The starting design was a 64-residue minibinder that laid two helices against a largely helical face of its target, an RNA polymerase sigma subunit from Sphingobacterium.

Target: MEQLDDTELFTRIQADDRYAFSELVNRYSDILFRFIQRRVSCIEDSEDILQEVFVSLWNQRLHITIAYSLYPYLFQTAKYKIIDWTINEQKKIVRAEKLLANFQEESTSPTSEEELLAKELAQLIDTEIEKMPTTMKSAFSLSRKEAMSIKDIASELALSEQTVKNNISLALGWLKLRFK

Starting binder: MLSKKERIEILEEKVDEEFEEAFDSIIKNPPPDEKELKAKLMEEPNKFHKEFEERKDKILAEPE

Modelled complex:
Amino acid sequence: MEQLDDTELFTRIQADDRYAFSELVNRYSDILFRFIQRRVSCIEDSEDILQEVFVSLWNQRLHITIAYSLYPYLFQTAKYKIIDWTINEQKKIVRAEKLLANFQEESTSPTSEEELLAKELAQLIDTEIEKMPTTMKSAFSLSRKEAMSIKDIASELALSEQTVKNNISLALGWLKLRFK
Amino acid sequence: MLSKKERIEILEEKVDEEFEEAFDSIIKNPPPDEKELKAKLMEEPNKFHKEFEERKDKILAEPE
């Protein structure tokens, strides 16, 4: 099974051979996952996209043709899934920005509804922070939640100040894409 | 000496690297409108797939 090239393997997959499909998954899982995770840092979302790519191949197996390898189909599918994920994350950011804008009316005594909206926005922001790569998440969390200086964050994480600045900038870009 | 198959496999990876650079460029300076962002991002897989197909066809057309 491992010795079959992609065209032979795919012919068996078109005949509903689940062992051939499992071999394809073994062949491509690592490189697809690494590709996905460069754009989708949340492990759970990356795993979901990876699964969707292989499910798409299985569901479309009778409707596609390949020349030499399944690589172009698998990676093209992954690219579309990553883009869909990015747009859906942008929608979360826009919704959170609308909630924040509505909440920023000049009030020193928020109502129960305003408190609920603020809690929902904080949860959305926290969810996005948890999706960040570890260094980016750590640097941004220390900056935002602990009000630590760049110098203190660098000491805490054992990183250079430039690396901390870069990660905070990337975290802000991450959130701006998602909460614009 | 690389076979046509091996050259096509290398081309696949090269085109994906070019896609990644274009994707990163868009994300670093995204348009403010969601529809514009989606349209711009969705353009890139199609563009690079077309370029891949054109380069692949040139490899396949070469004499042995």

The binder's first helix ran from the target's Y68 and Y71 past F35 to R38 and R39, which held the binder's E20 in salt bridges. The second followed the target from K91 and I87 through I83, Y80 and Q76 to P72. All structures and outcomes here are model predictions, untested by experiment. Each candidate was compared with its parent, the best design up to that point.

## Candidate 1: E34->Y, P45->E

This pair was predicted to be harmful. In the second helix, E34 had rested against the target's I87 and K91, and P45 against its K79, Y80 and I83. The candidate could not be placed reliably, leaving the new contacts unknown.

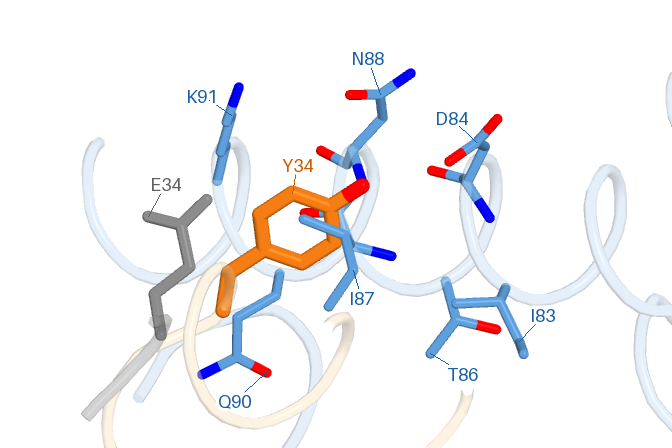
E34->Y, overlaid on the parent's pose near target I87 and K91, with the old side chain gray, the new one orange and target residues blue. Throughout, dashed lines are the polar contacts of just the one model drawn; the text follows the consensus of the predictions, so the two can differ.

## Candidate 2: E13->Q, D16->S

Computed binding went down, and the binding position became uncertain. In the first helix, E13 had only grazed the target's Y71, whereas D16 had hydrogen-bonded to it and formed a salt bridge with target K79. Short, uncharged serine may have been unable to serve both partners.

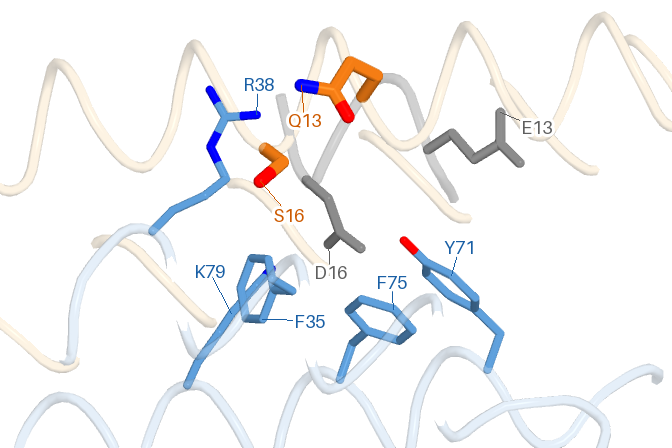
D16->S and E13->Q beside target F35, Y71 and K79.

## Candidate 3: P45->A

This substitution brought a large predicted gain and made the new parent. Alanine kept the backbone hydrogen bond to the target's Q76 but gave up proline's packing on K79, Y80 and I83. The binder's K38 gained a salt bridge to target D84 and its N46 a hydrogen bond to Q76, while its E20 lost the bridge to R38. Proline strains the middle of a helix, so small, helix-friendly alanine probably let the second helix settle better.

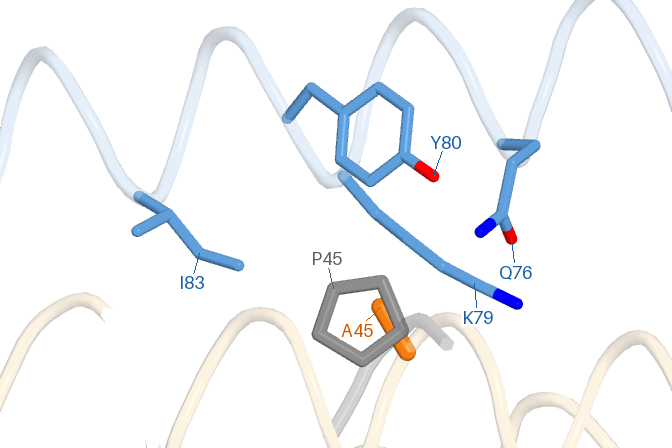
P45->A among target Q76, K79, Y80 and I83.

## Candidate 4: E12->D, E13->Q, E34->G

The candidate came out far behind in the prediction, with no dependable pose. E12 had hydrogen-bonded to the target's S69 and leaned on Y71, E13 had no steady partner, and E34 had paired with target K91. Aspartate shortens the reach, while glycine removes a charge and loosens helices; either could have mattered.

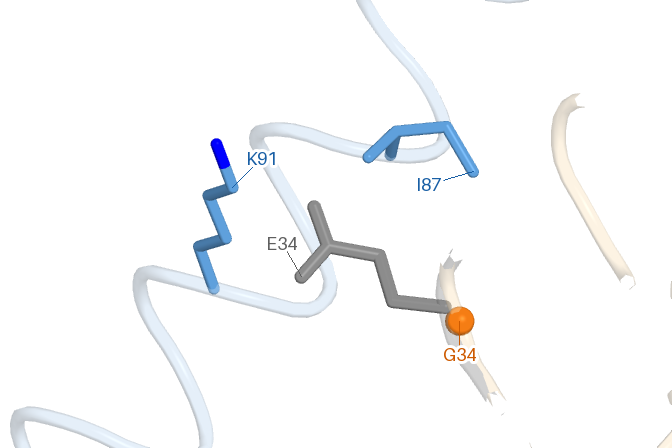
E34->G, overlaid on the parent's pose beside target I87 and K91.

## Candidate 5: K5->Q

The result was a predicted loss. Near the start of the first helix, glutamine lay against the target's Y68 just as lysine had, so the contacts do not explain the drop.

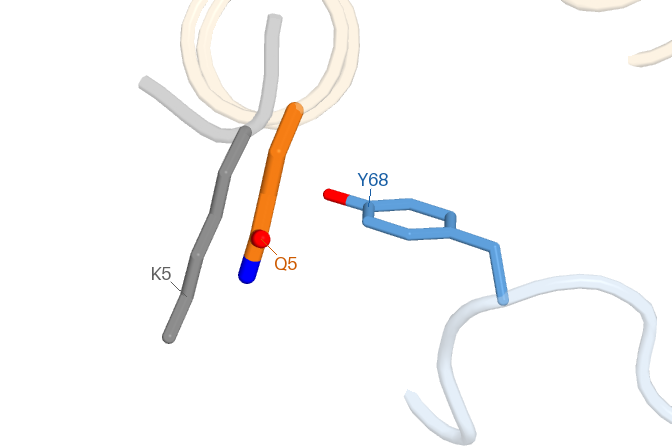
K5->Q next to target Y68.

## Candidate 6: F19->R, E34->Q

This was expected to be a much weaker binder, and its placement was unresolved. F19 had covered the target's K79, where arginine would bring like charges together. Glutamine at 34 could not keep the salt bridge to target K91. Both changes plausibly suited this basic surface poorly.

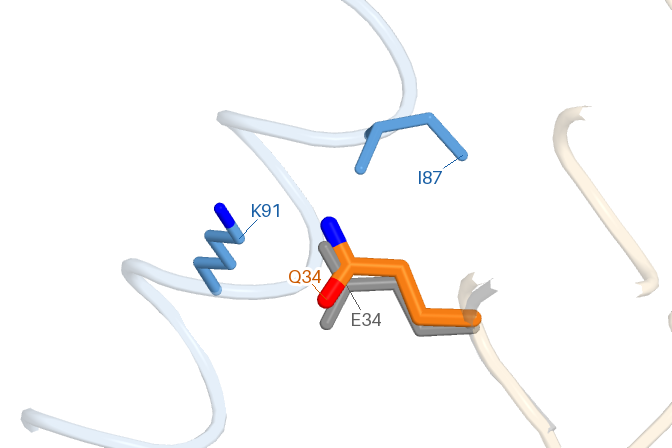
E34->Q, overlaid on the parent's pose beside target I87 and K91.

## Candidate 7: D16->S, F23->L

Computed binding fell sharply, and no reliable complex emerged. Serine again replaced the aspartate linking the target's Y71 and K79. F23 had spread over target R39, I82 and T86, a patch that leucine may have been too small to cover.

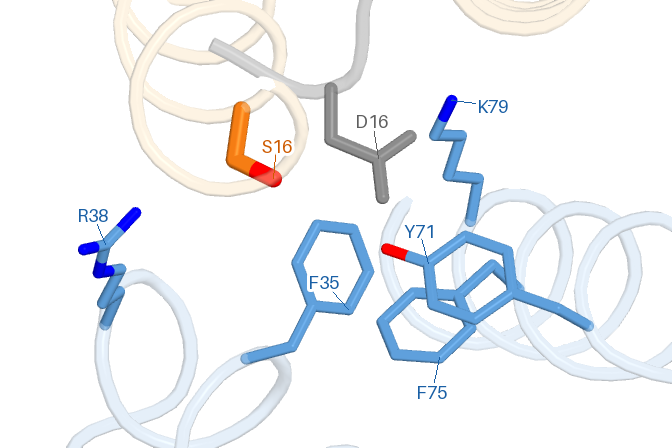
D16->S near target F35, Y71 and K79.

## Candidate 8: E12->D, F19->T, F52->I

These substitutions were predicted to be very harmful and left the pose in doubt. E12 had reached the target's S69 and Y71, F19 its K79, and F52 its P72. Trading flat rings for smaller, beta-branched side chains may have cost both packing and helix stability.

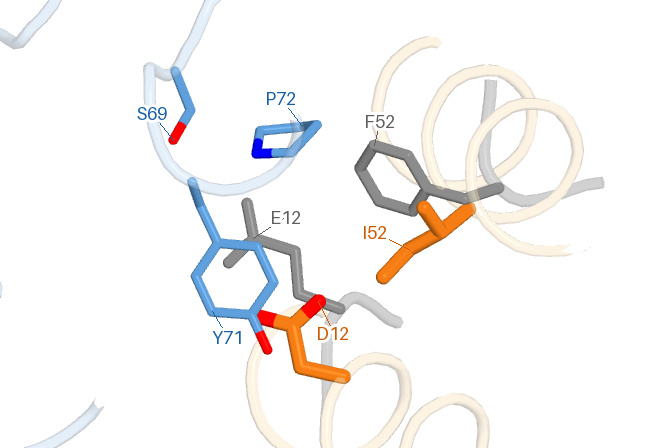
E12->D and F52->I by target S69, Y71 and P72.

## Candidate 9: K5->R, D24->N, A45->V

The set produced a large predicted loss. Arginine only brushed the target's Y68, on which lysine had rested, and asparagine gave up D24's salt bridge to target R39. Valine packed against target K79, Y80 and I83 much as proline once had, but lost the backbone hydrogen bond to Q76. Extra bulk there may have held the helix away.

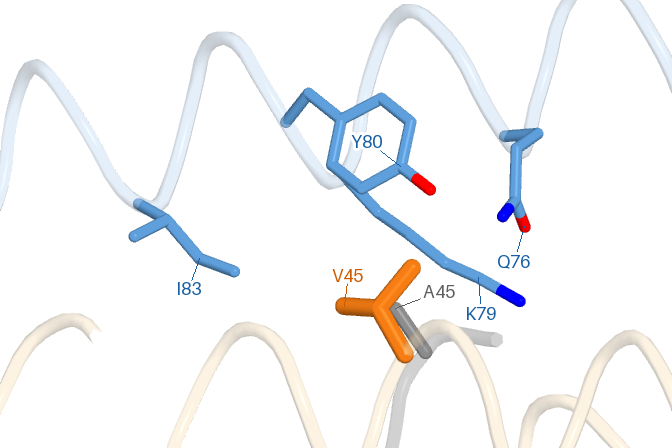
A45->V among target Q76, K79, Y80 and I83.

## Candidate 10: D16->T, F23->H, K56->Y

The candidate finished far behind in the prediction. Threonine touched the target's F35 but dropped aspartate's links to Y71 and K79. Histidine hydrogen-bonded to target R39 but left I82, and the binder's E20 lost its bonds to R39. Late in the second helix, tyrosine reached target S69, where lysine had hardly engaged the surface. The first helix's losses apparently outweighed the additions.

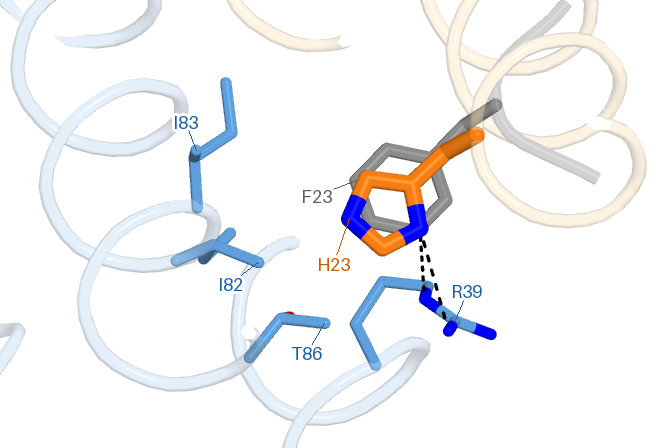
F23->H near target R39, I82 and T86.

## Candidate 11: K38->D, L41->F

Computed binding went down steeply, with no trustworthy pose. K38 had paired with the target's D84, which aspartate would tend to repel. L41 had sat on target I83, where phenylalanine may have been too bulky.

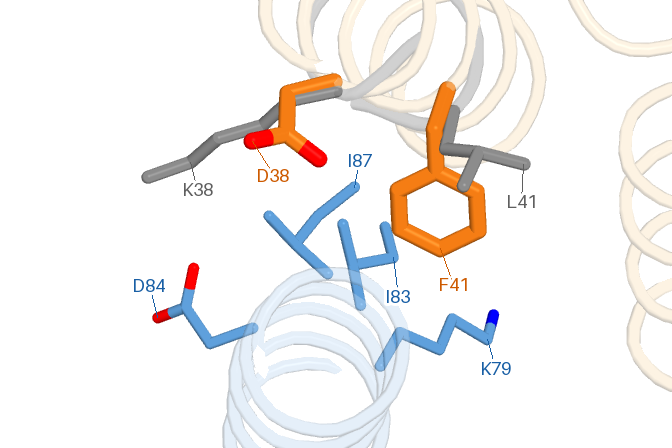
K38->D and L41->F, overlaid on the parent's pose near target I83, D84 and I87.

## Candidate 12: K5->E, D16->N

This pair was predicted to be helpful and was carried forward. Glutamate rested on the target's Y68 as lysine had. Asparagine kept the hydrogen bond to target Y71, replaced the K79 salt bridge with a hydrogen bond, and packed on F35. The binder's E20 also regained target R38. A neutral amide may suit this aromatic neighborhood, and an acid suits the start of a helix, but neither substitution was tried alone.

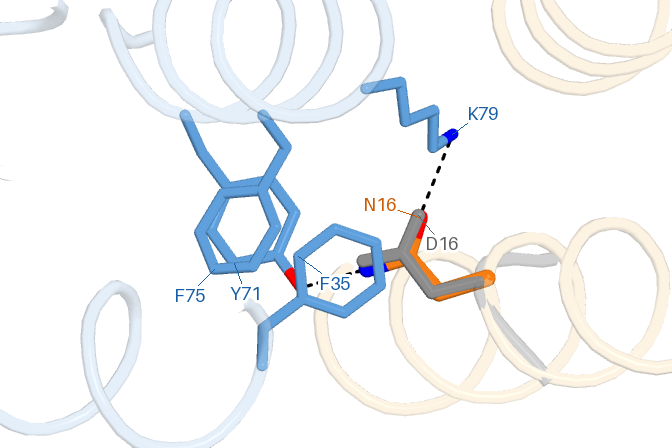
D16->N near target F35, Y71, F75 and K79, with the old binder overlaid on the new pose.

## Candidate 13: E12->N, M42->R, K56->Q

The candidate came out ahead in the prediction and became the parent. Asparagine stayed on the target's Y71 and added F75. Arginine kept methionine's contact with target Y80 and exchanged I83 for a salt bridge to D84, a natural use of a long stem with a charged tip. Glutamine hydrogen-bonded to target S69, where lysine had no steady contact. The binder's I8 and E9 also settled onto Y71, though its N16 lost the hydrogen bond there and E20 let go of R38. The gain cannot be assigned to any one substitution.

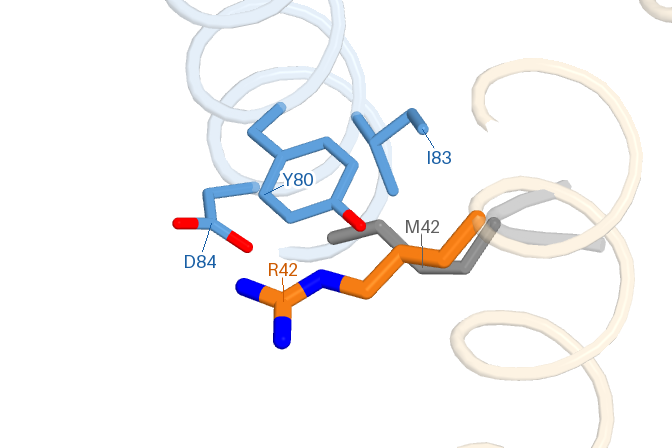
M42->R beside target Y80, I83 and D84.

## Candidate 14: E20->D

This substitution was predicted to be harmless, with binding about level, and the parent stayed. Aspartate kept the salt bridge to the target's R39, added a backbone hydrogen bond to it and reached R38. Those additions brought no clear benefit, suggesting that either acid serves here.

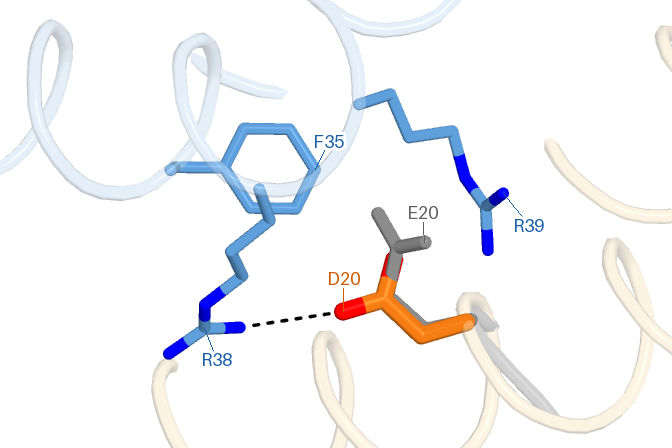
E20->D near target F35, R38 and R39.

## Candidate 15: E5->I, F23->E, I27->N

A much weaker binder was expected from this set. Isoleucine lost glutamate's hydrogen bond and packing with the target's Y68. E23 traded the ring's packing on target R39 and T86 for a salt bridge to R39, while the binder's E20 lost its own, perhaps through competition. Position 27 merely skimmed the target before and after.

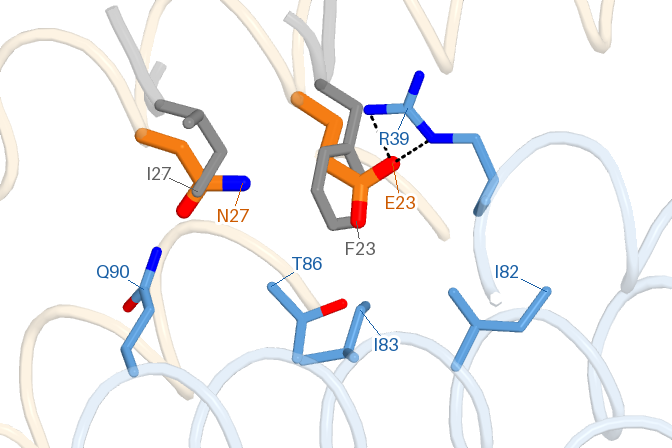
F23->E and I27->N near target R39, T86 and Q90.

## Candidate 16: D24->W, K38->L, F52->I

The outcome was a large predicted loss. Tryptophan found no steady partner in place of D24's salt bridge to the target's R39. Leucine kept K38's contact with target I87 but could not pair with D84, and isoleucine kept F52's contact with P72 but lost Y71. The binder's I8 and E9 slipped off Y71 too. Hydrophobic surface seemed a poor substitute for matched charges and a ring.

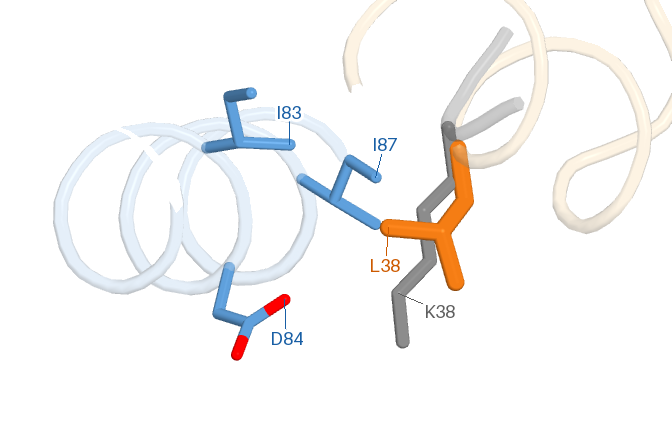
K38->L beside target I83, D84 and I87.

## What the target wants

The best design was candidate 13, which carried K5->E, E12->N, D16->N, M42->R, P45->A and K56->Q. It had a confidently modelled interface and was predicted to bind far better than the start.

Final binder: MLSKEERIEILNEKVNEEFEEAFDSIIKNPPPDEKELKAKLREEANKFHKEFEERQDKILAEPE

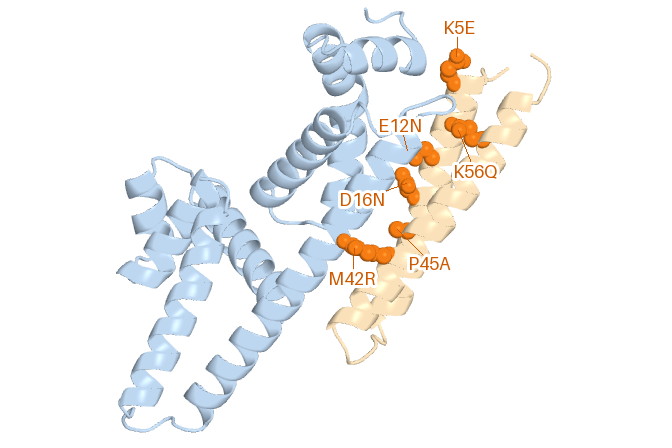
The final complex, with the target pale blue, the binder pale orange and side chains changed from the start as orange spheres.

The predictions favored a small, helix-friendly residue at binder position 45, the only gain traced to a single substitution. Most other preferences were inferred from combined changes.

They favored matched charges: acids at binder positions 20 and 24 for the target's R39, an acid at 34 for its K91, and long basic side chains at 38 and 42 for its D84. Phenylalanines at 19, 23 and 52 covered target F35 and K79, R39 and T86, and Y71 and P72 respectively, while leucine at 41 sat on I83. Around the target's aromatic residues and S69, the favored binder had glutamate at 5, asparagines at 12 and 16, and glutamine at 56.

The predictions argued against replacing those phenylalanines, removing or reversing those charges, using serine or threonine at 16, and putting proline or extra bulk at 45.